Mutating a nanobody against acyl carrier protein

The target was an acyl carrier protein from Enterobacterales, possibly one domain of it. The site combined a helical surface with neighbouring loops. Every structure and outcome here reflects a computer model's view of the interface, not a laboratory result.

Target sequence: MYLSSLAHRVMLIAAEHNVQAGQVLPERAFDLFLTEEGAGDALMELYLDGLLEEVPHEVDILTKKGFEYIQRHCAVLEV

Starting nanobody: QVQLQESGGGLVQPGGSLRLSCAASGFPVSDYMLSWVRQAPGEGREWVSTIRGGSGSTYYADSVKGRFTIARDNVKNTLYLLMDSLKSDDTAVYYCARPISGEEGGFYWGQGTQVTVSS

Predicted starting complex, target first:
Amino acid sequence: MYLSSLAHRVMLIAAEHNVQAGQVLPERAFDLFLTEEGAGDALMELYLDGLLEEVPHEVDILTKKGFEYIQRHCAVLEV
Amino acid sequence: QVQLQESGGGLVQPGGSLRLSCAASGFPVSDYMLSWVRQAPGEGREWVSTIRGGSGSTYYADSVKGRFTIARDNVKNTLYLLMDSLKSDDTAVYYCARPISGEEGGFYWGQGTQVTVSS
């Protein structure tokens, strides 16, 4: 799977914060990213590919597919 | 059943204003990320603006920043795009979109509404 640079950075943020499948992305770190040019387009890409999802009252949930992307394409940070 | 229906497009002179509406059914507009995307003749779809579910944080493409405003009305369950200072480059079919939940991904789309800015 191929992502744009900006969409990939979102997945790197998730990886850096050790986000697991079914967990929401860290709002604070993610909100700072969302001030960048093209952030909305990157969000649409992640939802289009099913790496993030939302349910009523809970947004930016990392899917199992998104977690698999992290494991395959992002450096693993050990605690 | 999720449905989205855009309206409010039309012909306008450069410098003019329009308000687009996207009537939503099957889900509350406050609960989901909603986006405006446009497509000019012979072009791919271009992202315009997004409002996040819950918080209502808003984001804009650089090409429309300062001129367009995305908003929602939770009582009417409707998404809006308020367009000011329109330019000929804004001519396109405008669509609203909501993510399909789950790993399959994708979006529900409306049928689109035509905006034409002619000099």

Numbering runs sequentially along each chain, with no antibody scheme, and CDR1 to CDR3 are the nanobody's binding loops. Each round mutated the running best, initially the starting design.

Round 1 changed aspartate 31 to methionine and tyrosine 32 to lysine in CDR1, where the old residues lay against the target's Pro56 and Glu54, respectively. The predicted verdict was a loss, so both were dropped. The variant could not be placed reliably, leaving the cause unclear.

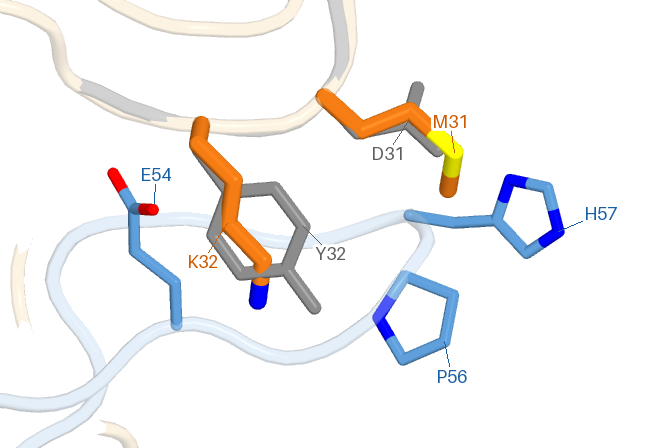
Aspartate 31 to methionine and tyrosine 32 to lysine, with old side chains gray, new ones orange, and target Glu54, Pro56 and His57 blue. These views use one predicted model apiece and draw its polar contacts as dashes; a bond that most other predictions lack is treated as absent in the text.

Round 2 changed only tyrosine 32 to phenylalanine, removing the hydroxyl from the ring beside target Glu54. The variant was predicted to perform on par with the running best, and tyrosine stayed. Phenylalanine touched target Glu54 and Pro56, suggesting that the hydroxyl was dispensable.

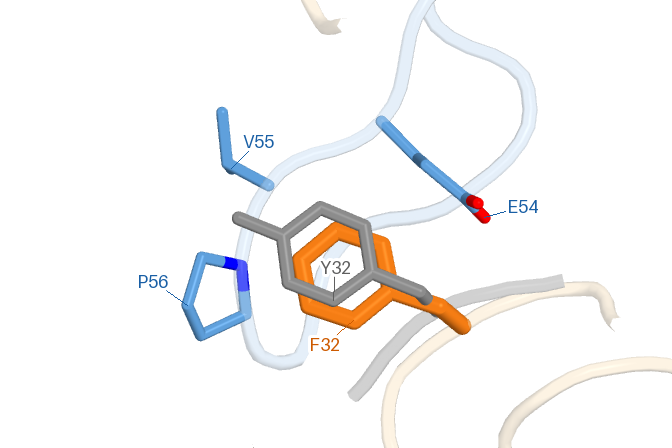
Tyrosine 32 to phenylalanine, with target Glu54, Val55 and Pro56.

Round 3 combined threonine 50 to serine in CDR2 with glycine 106 to methionine in CDR3. The threonine grazed target Gly40 and Met44, while the glycine hydrogen-bonded, backbone to backbone, with target Tyr47 and Leu48. In the model, the pair left binding far worse and was discarded. No dependable pose emerged, but so close a backbone approach may leave little room for a side chain at 106.

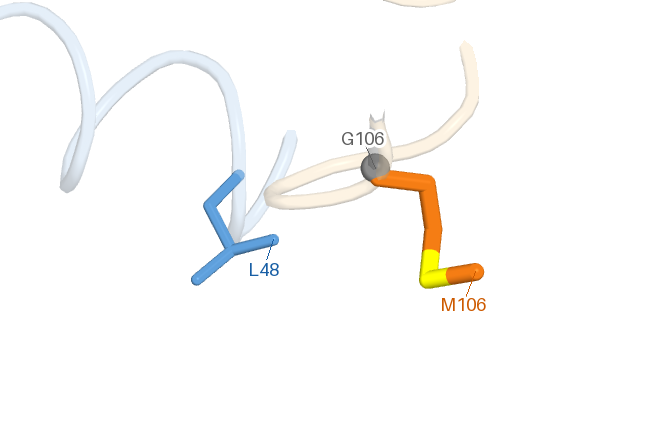
Glycine 106 to methionine, overlaid on the earlier pose beside target Leu48.

Round 4 changed glutamate 103 to leucine in CDR3. The glutamate rested against target Thr63 and Lys65 and hydrogen-bonded to the lysine's backbone. The prediction was a looser binder, so glutamate stayed. Leucine held no lasting contact, probably because a hydrocarbon side chain cannot hydrogen-bond and suits this polar patch poorly.

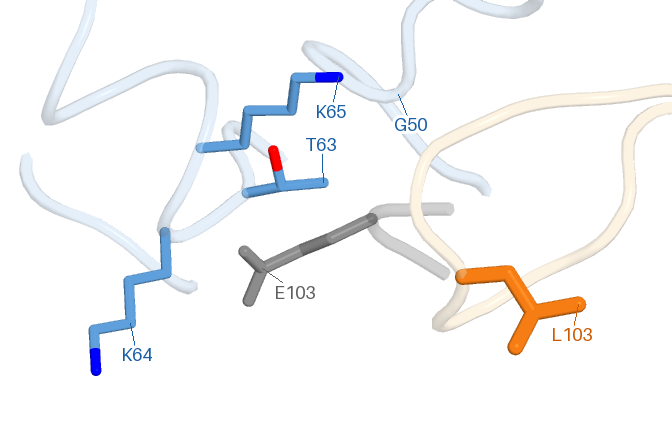
Glutamate 103 to leucine, with target Thr63, Lys64 and Lys65.

Round 5 paired threonine 50 to valine with glycine 105 to aspartate in CDR3. The threonine skimmed target Gly40 and Met44, and the glycine skimmed target Tyr47 through Gly50. This variant was predicted to bind far worse and was dropped. Its placement was uncertain. Repulsion from target Asp49 was plausible, though the valine could also have contributed.

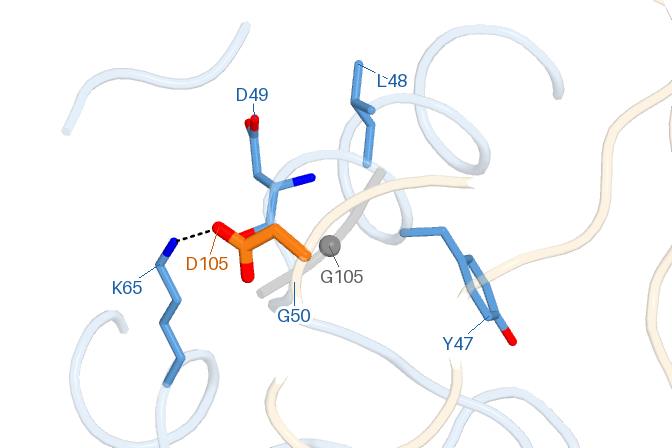
Glycine 105 to aspartate, with target Tyr47, Leu48, Asp49 and Gly50.

Round 6 changed arginine 52 to tyrosine in CDR2 and phenylalanine 107 to tyrosine in CDR3. On the target, the arginine touched Phe30 and Leu34 and formed a salt bridge with Asp60, while the phenylalanine covered Met44, Tyr47 and Leu48. The pair yielded a firmer predicted grip and became the running best. Binder Tyr52 met target Leu34, Leu43 and Val59 and hydrogen-bonded to Asp60. Binder Tyr107 preserved the ring's packing and added a hydrogen bond to the backbone of target Met44. Either mutation could have supplied the gain.

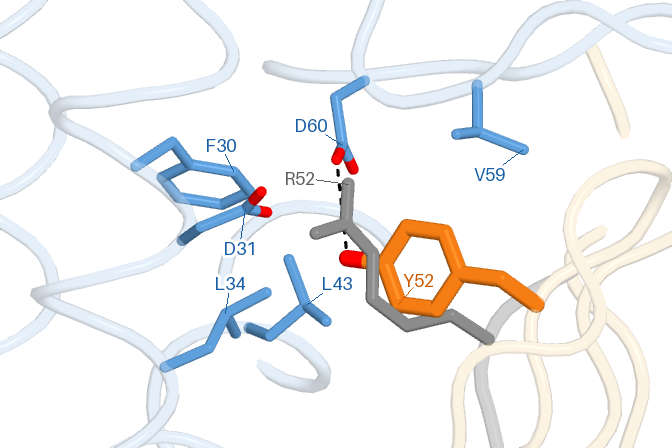
Arginine 52 to tyrosine, with target Phe30, Leu34, Leu43, Val59 and Asp60.

Round 7 changed tyrosine 52 to asparagine and glycine 106 to isoleucine, replacing the ring beside target Asp60 and the backbone partner of target Tyr47 and Leu48. The computed verdict was a large loss, and neither was kept. The model found no convincing pose. Crowding at 106 would fit round 3 as well, although lost packing at 52 might also have mattered.

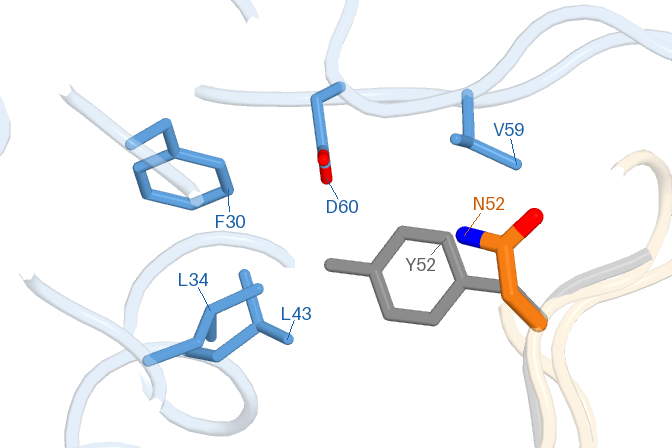
Tyrosine 52 to asparagine, overlaid on the earlier pose near target Leu34, Leu43, Val59 and Asp60.

Round 8 changed arginine 98 to lysine and proline 99 to tyrosine in CDR3. The arginine only brushed target Glu54, whereas the proline sat against target Tyr47 and Glu54. The variant performed far worse in the prediction and was set aside. Its position was unresolved, but proline restricts backbone shape, so replacing it may have disturbed the loop.

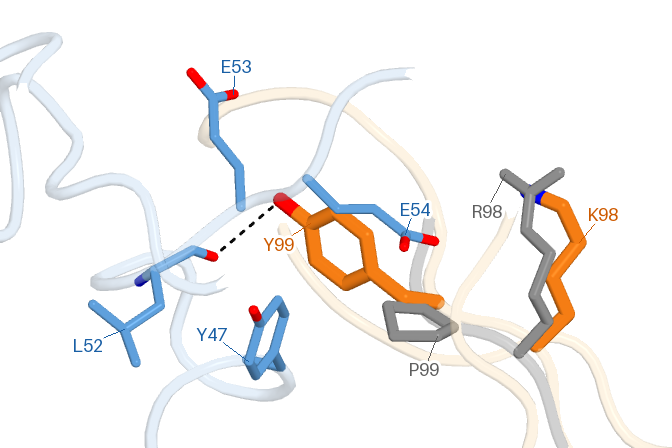
Arginine 98 to lysine and proline 99 to tyrosine, with target Tyr47, Glu53 and Glu54.

Round 9 changed methionine 33 to serine in CDR1 and glycine 54 to asparagine in CDR2. The methionine touched target Tyr47 and hydrogen-bonded through its backbone to target Glu54, while the glycine scarcely reached target His57. In the model, the pair appeared to improve binding, and both were carried forward. Serine kept the backbone bond and added a side-chain hydrogen bond to target Glu54, and asparagine settled against target His57 and Val59. The bond from binder Tyr107 to target Met44 disappeared. A small hydroxyl suits a carboxylate partner, but the asparagine's packing may have helped too.

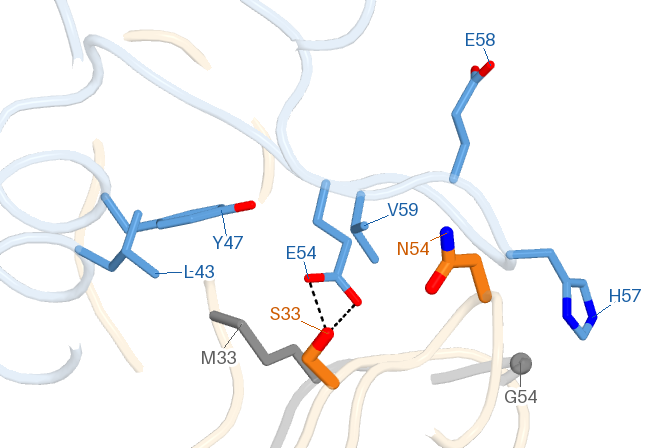
Methionine 33 to serine and glycine 54 to asparagine, with target Tyr47, Glu54, His57 and Val59.

Round 10 changed serine 33 to valine and, in CDR3, serine 101 to asparagine. Both serines hydrogen-bonded to target Glu54, the latter to its backbone. The expected result was a much looser binder, so the serines stayed. Valine kept the backbone bond and touched target Glu54 and Val59, while asparagine made only glancing contact. Losing both hydroxyl bonds probably outweighed the added packing.

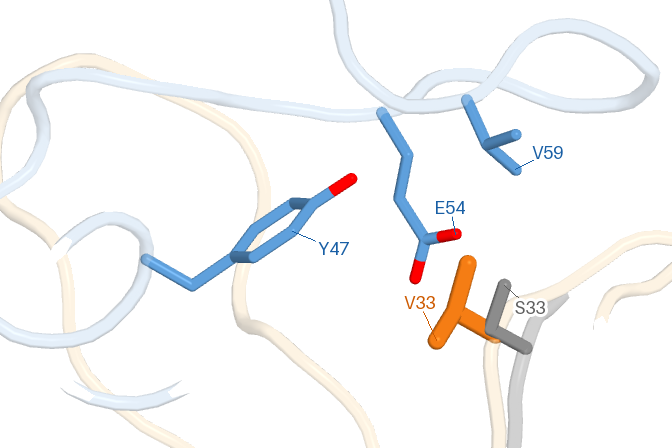
Serine 33 to valine, with target Tyr47, Glu54 and Val59.

Round 11 combined serine 33 to arginine, beside target Glu54, with tyrosine 59 to leucine, where the CDR2 ring leaned on target Leu34. This variant was computed to bind far worse and was discarded. No reliable pose was available to explain it. Arginine may have been too bulky despite its complementary charge, or the ring may have been missed.

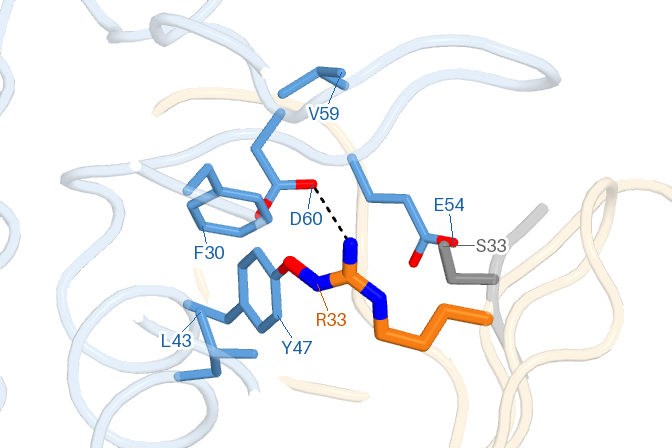
Serine 33 to arginine, with target Tyr47, Glu54, Val59 and Asp60.

Round 12 changed aspartate 31 to glutamine. By then the aspartate touched target Pro56 and His57, bonding to the histidine through both backbone and side chain. The modelled grip was about as firm as before, and aspartate stayed. Glutamine retained the packing and backbone bond, suggesting that the side-chain bond was not essential.

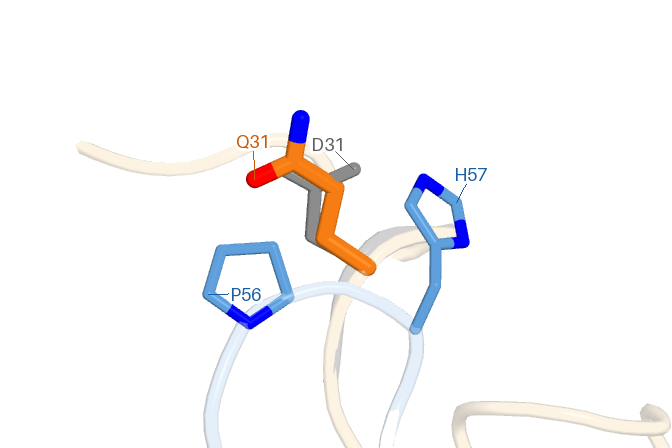
Aspartate 31 to glutamine, with target Pro56 and His57.

Round 13 changed tyrosine 52 to arginine, its starting identity. The tyrosine's contacts had by then narrowed to target Val59. The predicted verdict was a gain, giving a new running best. Arginine kept that contact and restored the salt bridge to target Asp60, so charge pairing was the likely reason. This hinted that binder Tyr107 had driven round 6, although the surrounding residues had since changed.

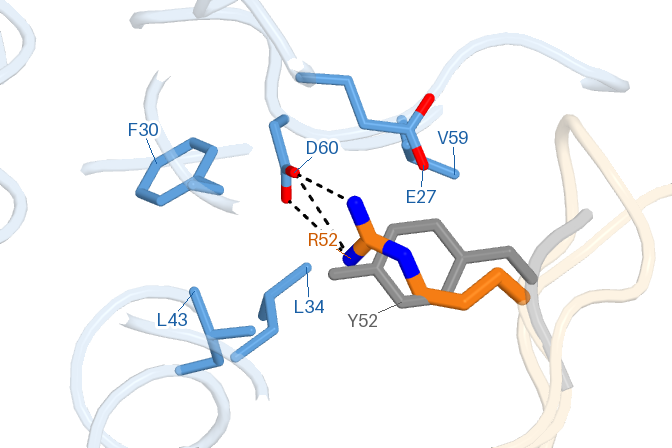
Tyrosine 52 to arginine, with target Phe30, Leu34, Val59 and Asp60.

Round 14 changed valine 29 to isoleucine and serine 30 to glycine in CDR1. The valine had no persistent target contact, and the serine grazed target His57. Predicted performance was on par with the running best, which stood. Contacts were unchanged, consistent with both positions being peripheral.

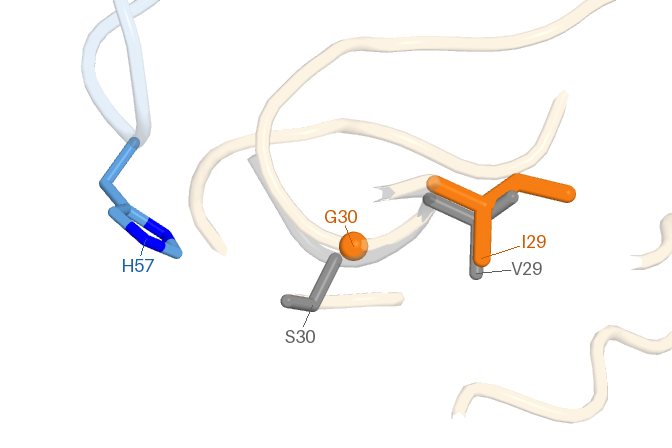
Valine 29 to isoleucine and serine 30 to glycine, with target His57.

Round 15 paired serine 30 to glycine, near target His57, with serine 101 to threonine, at the bond to the backbone of target Glu54. In the model, binding appeared no better or worse, and neither was adopted. Threonine preserved that bond, presumably because it also carries a short-reaching hydroxyl.

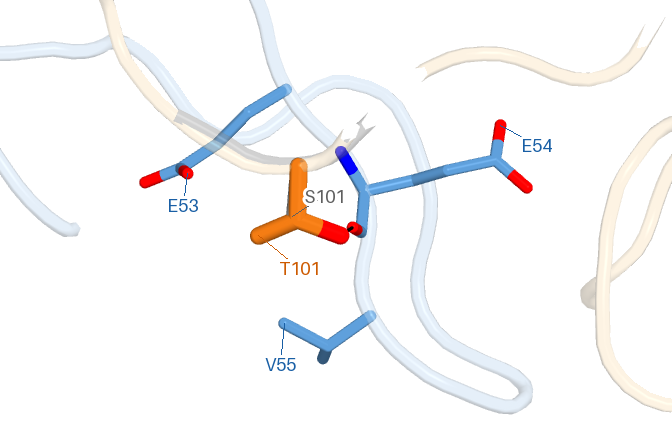
Serine 101 to threonine, with target Glu53, Glu54 and Val55.

Round 16 changed aspartate 31 to leucine and asparagine 54 to glycine. The aspartate engaged target Pro56 and His57, and the asparagine touched target Val59. The prediction was a far looser binder, and both were dropped. Leucine only skimmed the target loop, without the bonds to His57, while glycine held no stable contact. Either loss could have loosened this edge.

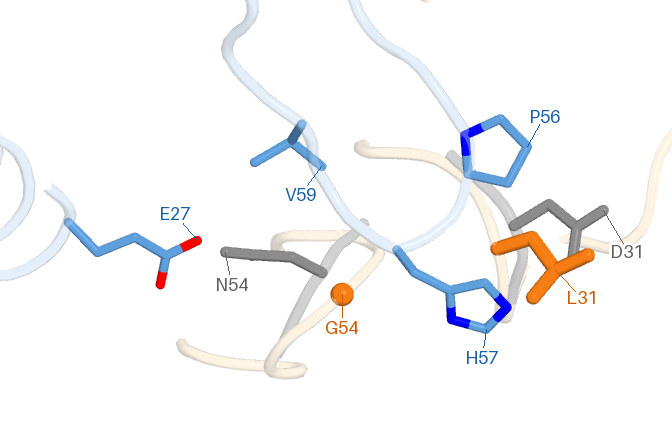
Aspartate 31 to leucine and asparagine 54 to glycine, with target Pro56, His57 and Val59.

The overall best came from round 13, carrying methionine 33 to serine, glycine 54 to asparagine and phenylalanine 107 to tyrosine. It was predicted to bind far better than the start, with a confidently modelled interface.

Final sequence: QVQLQESGGGLVQPGGSLRLSCAASGFPVSDYSLSWVRQAPGEGREWVSTIRGNSGSTYYADSVKGRFTIARDNVKNTLYLLMDSLKSDDTAVYYCARPISGEEGGYYWGQGTQVTVSS

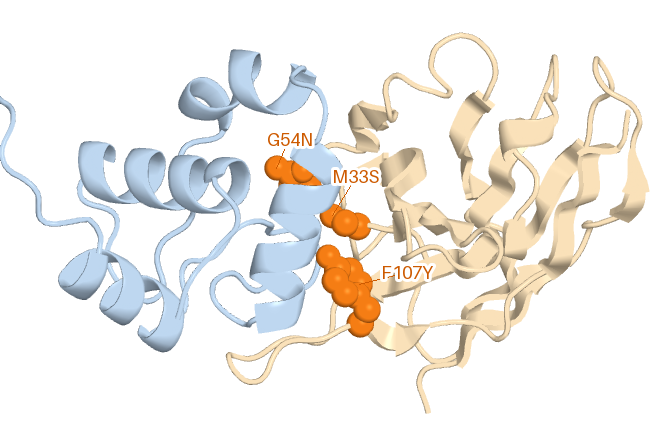
The final complex, with the target pale blue, the binder pale orange and side chains differing from the start as orange spheres.

Along the target's loop, the predictions favored polar partners: small hydroxyl side chains at binder positions 33 and 101 for target Glu54, arginine at 52 for target Asp60, and asparagine at 54 beside target Val59. Binder position 31 accepted aspartate or glutamine, and 32 accepted tyrosine or phenylalanine.

Against the target's helical Met44, Tyr47 and Leu48, the favored design placed its own Trp47, Pro99 and Tyr107, with Gly106 allowing a close backbone approach and Glu103 reaching target Lys65. The predictions argued directly against leucine at binder position 103. Less certainly, because these mutations came in pairs, they discouraged bulk at 99 and 106, aspartate at 105, hydrophobic residues at 31, and valine or arginine at 33.